# Redesigning a minibinder against a DUF4440 protein

The target is a DUF4440 domain-containing protein from Pseudomonadota, possibly just one domain of it.

Target sequence: MKDEDITAYIRELSQRKFRWKTGRNVDLVEDLFDDAMEFIHITGHESSKAEWIAEMRSGRFIYERITPKCEPTVKQVGNTAILDGRALFDVNMRGVRATFDIGYTEVYELKDGKWKLVSLKTHPY

Starting minibinder: QSPKEKAVEELAKKMKGDPSLSSQAKGVLMKLPSDSLKKVYELVKDEDAVSPQDVLKAVAREIDRYL

Every structure and every effect on binding described here is a computed prediction, presumably a sensible guess but never a measurement.

## Design 1: Q24F and L32N

In the binder's second helix, Gln24 lies against the target's Phe100 and Asp101 and hydrogen-bonds to the Asp101 backbone. Leu32, in the following loop, touches the target's Val96. With Q24F and L32N, computed binding goes down, and the binder has no reliable placement. Phenylalanine cannot make glutamine's hydrogen bond and asparagine is a poor partner for valine, so either could be responsible.

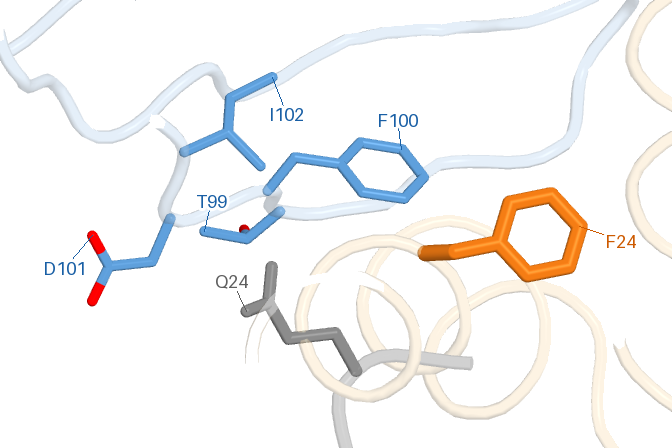
Q24F overlaid on the earlier pose near target Phe100 and Asp101, with the old side chain gray, the new one orange and target residues blue. Only one of the repeated predictions is pictured each time, with dashes for its possible hydrogen bonds; the text goes by what most predictions agree on, which may be fewer bonds.

## Design 2: L21M and I63R

These substitutions replace Leu21, which meets the target's Ile42 from helix 2, and Ile63, which meets its Met93 and Val96 from helix 4. The pair ranks worse than the starting design, and the docking becomes uncertain. Putting a charge against hydrophobic side chains looks the harsher change, though methionine may contribute too.

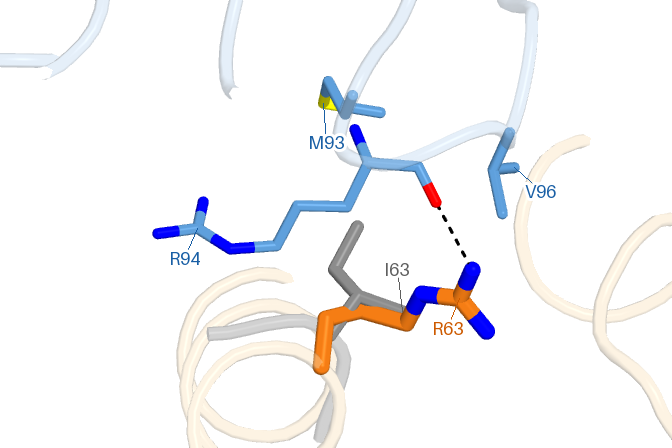
I63R with target Met93, Arg94 and Val96.

## Design 3: Q53N

Gln53, in the binder's helix 4, only grazes the target's Ile42, Thr43 and Pro124. Shortening it to asparagine is predicted to be strongly deleterious. No dependable binding mode emerges. Glutamine's extra reach may matter, but such light contacts do not explain so large an effect.

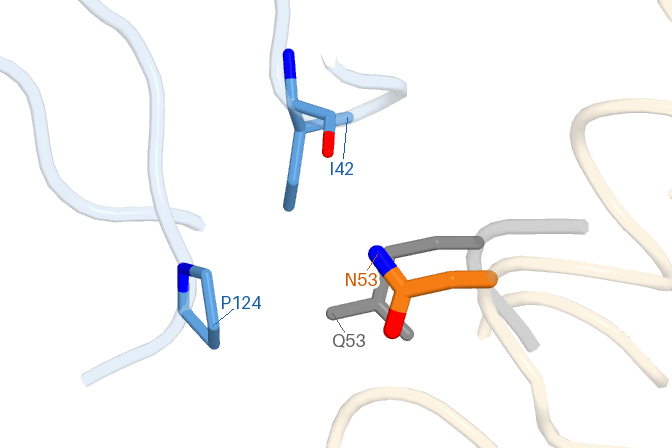
Q53N with target Ile42 and Pro124.

## Design 4: Q24G and L67V

Gln24 and the binder's last residue, Leu67, both rest against the target's Phe100. When they become glycine and valine, predicted affinity decreases sharply and the complex is left in doubt. Both substitutions remove material around the aromatic ring, and glycine also gives up the hydrogen bond and tends to weaken helices.

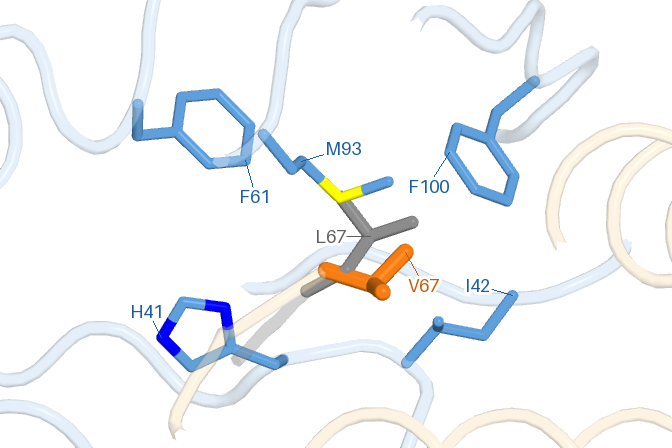
L67V with target Ile42, Met93 and Phe100.

## Design 5: K31W and D64S

Lys31 in helix 2 brushes the target's Val96, Arg97 and Ala98, while Asp64 in the binder's tail forms a salt bridge with its Arg94. The tryptophan and serine variant is far inferior by the score. Its position on the target is unresolved. The cause could be the missing negative charge, the bulky ring or both.

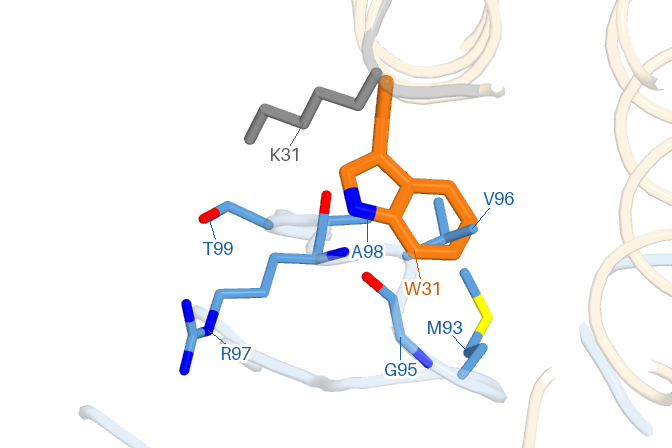
K31W overlaid on the earlier pose near target Val96, Arg97 and Ala98.

## Design 6: K31F

Here the binder's Lys31, at the edge of the target's Val96 to Ala98 stretch, changes alone to phenylalanine. Computed binding falls steeply, again without a trustworthy pose. An aromatic ring may fit badly here, or favor a different arrangement of the binder; the faint original contacts cannot tell us which.

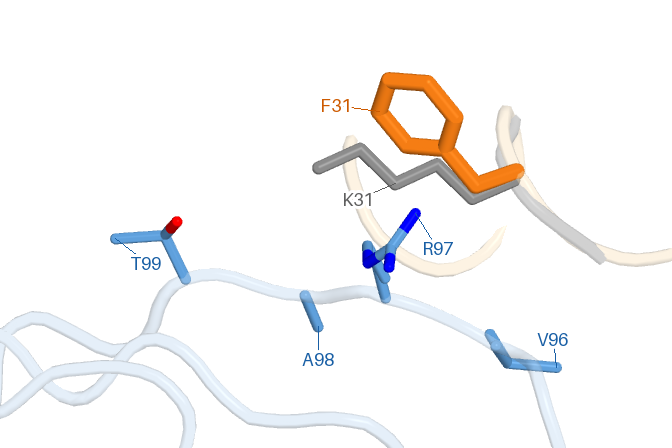
K31F overlaid on the earlier pose near target Val96 to Thr99.

## Design 7: K31E and R65S

Lys31 now becomes glutamate, and Arg65, a tail residue with no consistent target contact, becomes serine. Predicted affinity increases greatly, making this the running best.

Glu31 lightly touches the target's Val96 and Arg97, and Ser65 skims its Phe61, Met93 and Arg94. The binder's Tyr66 gains contact with target Glu51, and its Leu67 with target Met93. Removing positive charge near the target's arginines plausibly helps the tail settle, although the credit cannot be divided between the substitutions.

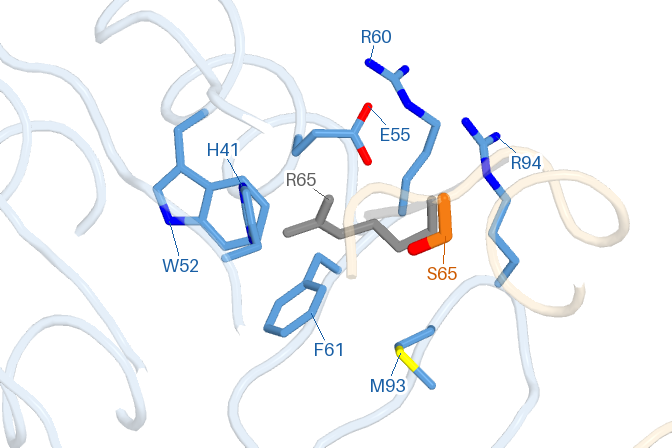
R65S with target Arg60, Phe61, Met93 and Arg94.

## Design 8: V28E and L67P

In the running best, the binder's Val28 contacts the target's Phe100 from helix 2. Leu67 nestles against the target's Thr43, Met93 and Phe100, and its backbone hydrogen-bonds to Thr43. With glutamate at 28 and proline at 67, the design ranks much worse and cannot be docked with confidence. A charge beside Phe100 and a rigid ring in the tail are both plausible culprits.

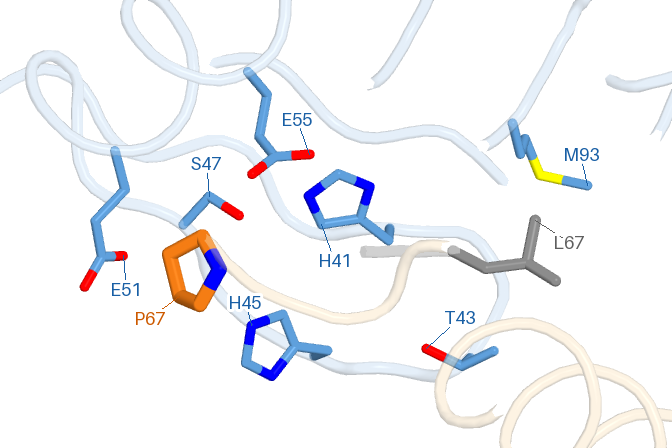
L67P overlaid on the earlier pose near target His41, Thr43 and Met93.

## Design 9: Y66E

The binder's Tyr66 spreads across the target's His41, His45, Ser47, Glu51, Trp52 and Glu55. Replacing it with glutamate sends computed binding far down, leaving no credible pose. The likely cost is twofold: a broad aromatic surface disappears, and a negative charge arrives beside the target's own glutamates.

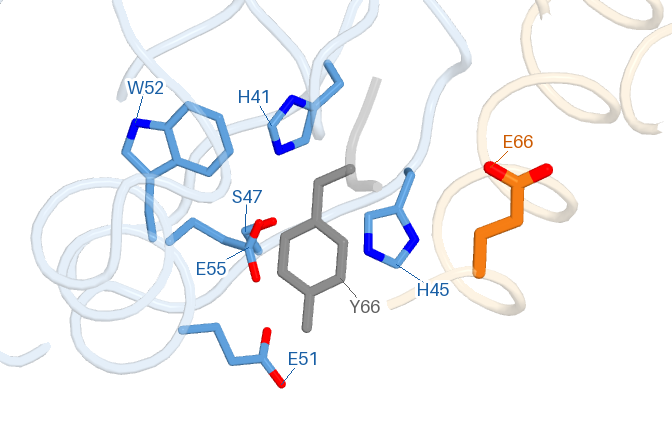
Y66E overlaid on the earlier pose near target His45, Glu51, Trp52 and Glu55.

## Design 10: L67P

This design changes only Leu67, the binder's terminal contact with target Thr43, Met93 and Phe100. Proline is predicted to be highly deleterious, and the placement is uncertain. It lacks both leucine's reach and a backbone NH, so it probably disrupts packing and hydrogen bonding together. L67P alone could therefore account for design 8, which leaves V28E unjudged.

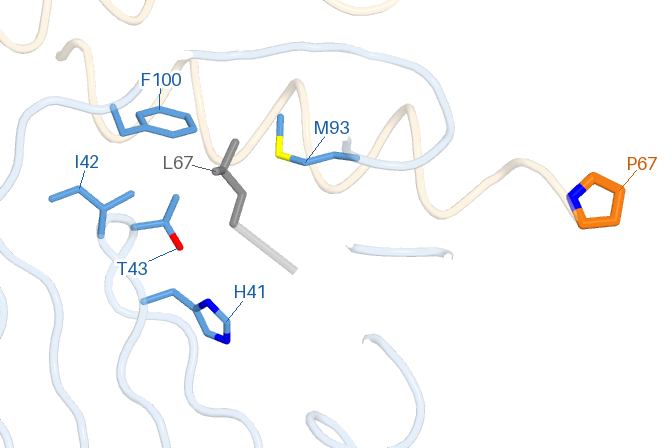
L67P overlaid on the earlier pose near target Thr43, Met93 and Phe100.

## Design 11: I63Y

The binder's Ile63 sits against the target's Met93 and Val96, with a backbone hydrogen bond to its Arg94. With tyrosine there, predicted affinity decreases markedly and no convincing complex forms. Together with the arginine in design 2, this suggests a site suited to a compact hydrophobic side chain.

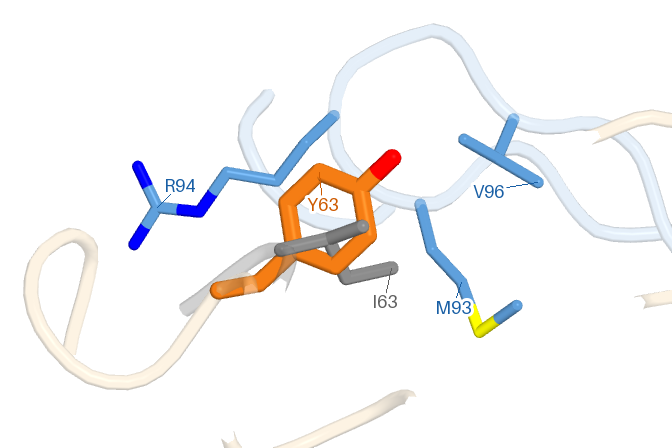
I63Y overlaid on the earlier pose near target Met93, Arg94 and Val96.

## Design 12: Q24K and L29N

Lysine replaces Gln24, the hydrogen-bond partner of the target's Asp101 backbone, and asparagine replaces Leu29, a helix 2 residue without lasting target contact. The result is much inferior by the score, with an unreliable pose. Lysine may not reproduce the amide's bond, while losing Leu29 could loosen the binder's own fold.

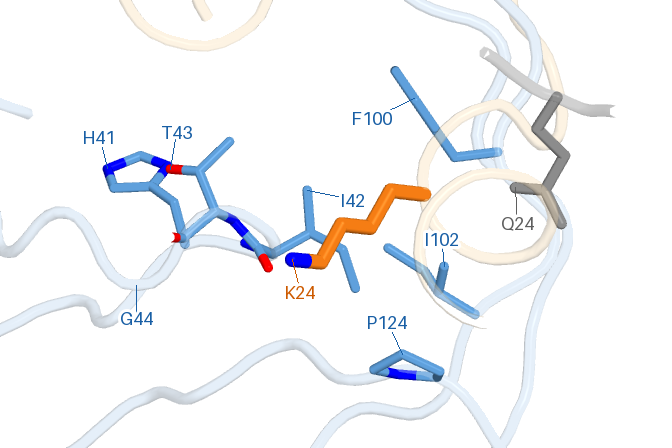
Q24K overlaid on the earlier pose near target Ile42, Phe100 and Ile102.

## Design 13: K57L and S65T

Lys57 in helix 4 leans on the target's Thr43, and Ser65 has only glancing contact with its Phe61, Met93 and Arg94. Changing them to leucine and threonine ranks far worse.

Leu57 now meets the target's Ile42 and Phe100, Thr65 meets its Met93 and Arg94, and the binder shifts. Its Leu21 leaves target Ile42, and its Gln24 trades target Phe100 and the Asp101 hydrogen bond for Ala98 and Thr99. The new hydrophobic contacts seem to come at the expense of established ones.

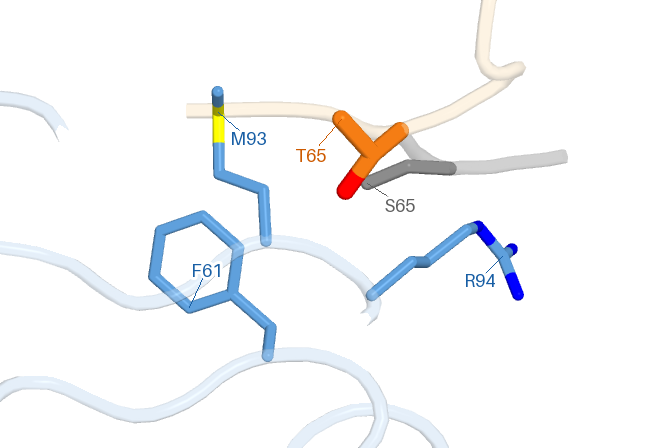
S65T with target Phe61, Met93 and Arg94.

## Design 14: S65V

The binder's Ser65, with its light touch on target Phe61, Met93 and Arg94, becomes valine. Computed binding goes up, and this is the new running best.

Val65 fits against the target's Arg60, Met93 and Arg94. The binder's Gln53 also settles onto target Thr43, and its Tyr66 backbone gains a hydrogen bond to target Glu55. A small hydrophobic group probably suits the methionine and the nonpolar stems of the arginines, steadying the tail.

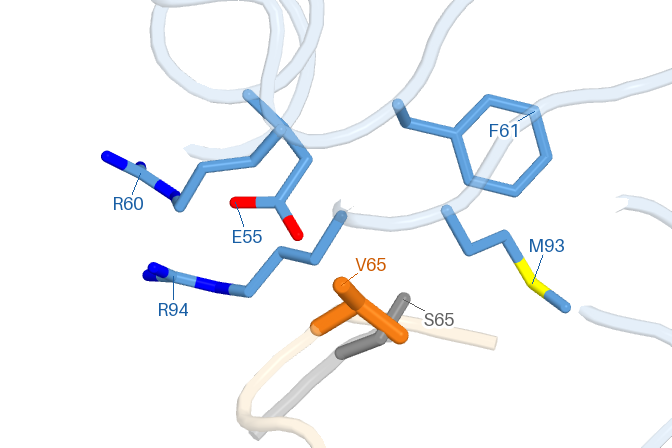
S65V with target Glu55, Arg60, Met93 and Arg94.

## Design 15: V65K

Lysine takes the place of the binder's Val65 among target Arg60, Met93 and Arg94. Predicted affinity drops substantially. Lys65 makes no persistent contact, the binder's Tyr66 loses target Trp52 and the Glu55 hydrogen bond, and its Ile63 slides from target Val96 to Arg94. The original Arg65 also stayed disengaged, consistent with the target's arginines repelling a positive charge.

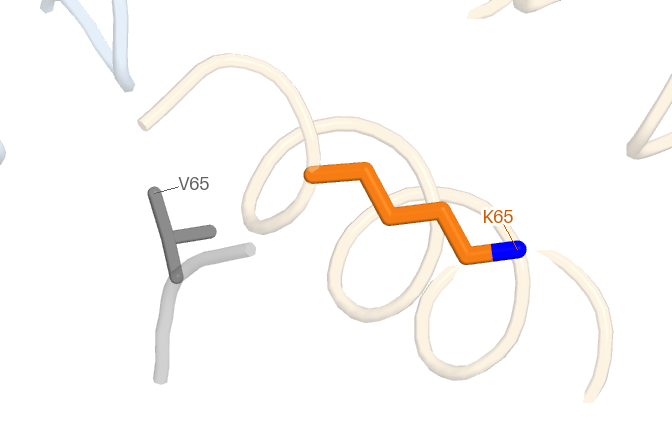
V65K with the old binder overlaid on the new pose, and no target residue near enough to draw.

## Design 16: D64G and L67P

In the running best, Asp64 holds the target's Arg94 through a salt bridge and a backbone hydrogen bond, while Leu67 contacts its Ile42, Met93 and Phe100 and bonds to Thr43. Glycine and proline together are predicted to be severely deleterious. The docking is doubtful, as it was with L67P alone, so glycine's share is unclear.

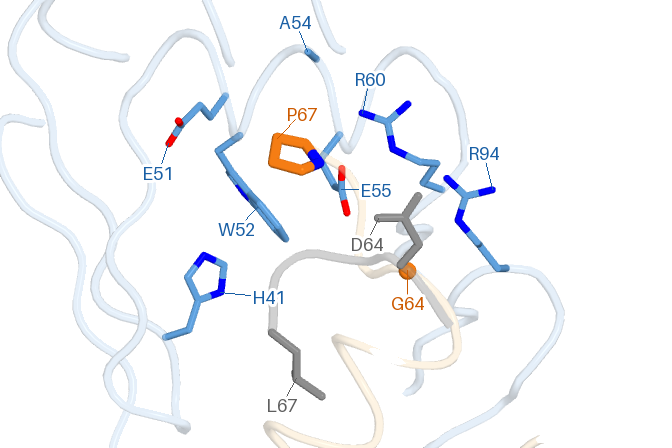
L67P and D64G overlaid on the earlier pose near target Trp52, Glu55, Arg60 and Arg94.

## Design 17: D64G

Now only Asp64, the binder's partner for target Arg94, becomes glycine. Computed binding goes down heavily, and no firm pose is found. The salt bridge probably anchors the tail, though glycine's added flexibility could also contribute.

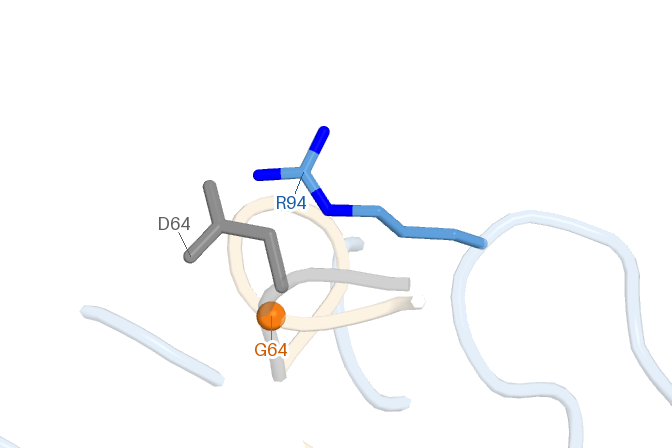
D64G overlaid on the earlier pose near target Arg94.

## Design 18: L32I and K57L

The binder's Leu32 touches target Val96, and its Lys57 touches target Thr43. With isoleucine and leucine in their places, the design ranks much worse.

Ile32 loses its contact, Leu57 moves onto the target's Ile42 and Phe100, and the binder shifts. Again its Leu21 releases target Ile42 and its Gln24 slips toward target Ala98 and Thr99. The resemblance to design 13 points to their shared K57L, although that substitution is never tested alone.

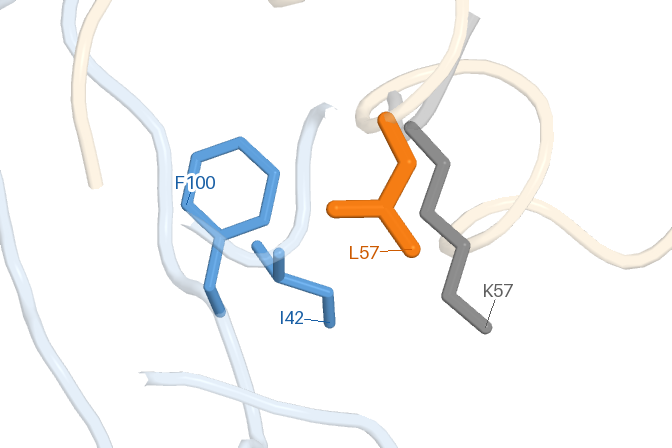
K57L with target Ile42 and Phe100, the old binder overlaid on the new pose.

## Design 19: S20R and E31L

Both positions lie in helix 2, where Ser20 grazes the target's Asp101 and Glu31 grazes its Val96 and Arg97. The arginine and leucine variant is far inferior by the score. Neither new side chain keeps a stable target contact. Losing the negative charge near Arg97 may matter, but the contacts offer little explanation.

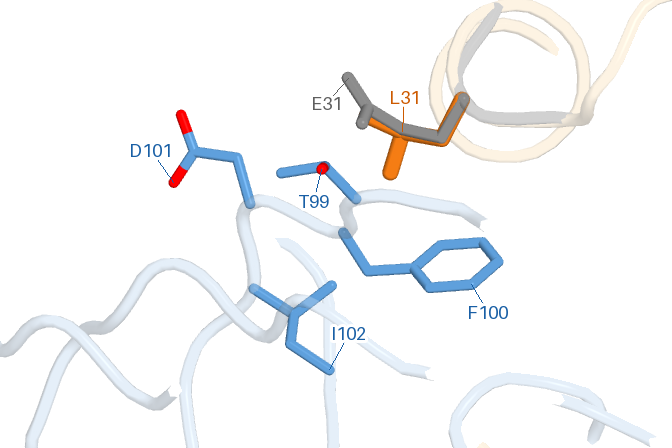
E31L with target Thr99 to Ile102, the old binder overlaid on the new pose.

## What this target wants

The overall best is design 14, which carries K31E and R65V relative to the start. It ranks far better than the starting design and has a confidently predicted interface.

Final sequence: QSPKEKAVEELAKKMKGDPSLSSQAKGVLMELPSDSLKKVYELVKDEDAVSPQDVLKAVAREIDVYL

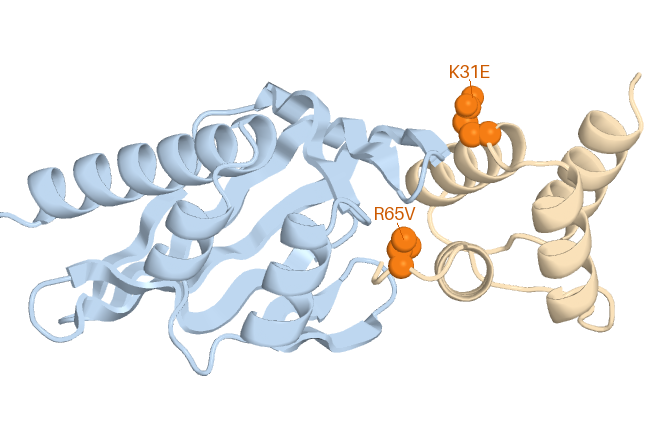
The final complex, with the target pale blue, the binder pale orange and side chains that differ from the start as orange spheres.

The predictions put great weight on the binder's tail. They favor a compact hydrophobe at 63 against target Met93 and Val96, aspartate at 64 for target Arg94, and valine at 65 between target Met93 and the neighboring arginines. Tyrosine at 66 covers the target's His45, Glu51, Trp52 and Glu55, and leucine at 67 reaches its Ile42, Met93 and Phe100.

Elsewhere, the modelled interface uses the binder's Leu21, Val28, Leu32 and Leu56 against target Ile42, Phe100 and Val96, with Gln24 bonding to the target's Asp101 backbone. Gln53 and Lys57 are best kept against target Thr43, and glutamate appears to suit position 31. Apart from Gln53, these choices rest on paired substitutions or contacts alone.

The predictions disfavor aromatic rings at 31 and 63, a shorter amide at 53, glycine at 64, positive charge at 65, glutamate at 66 and proline at 67. They also caution against leucine at 57, where extra hydrophobic contact accompanies a shifted binder and much weaker computed binding.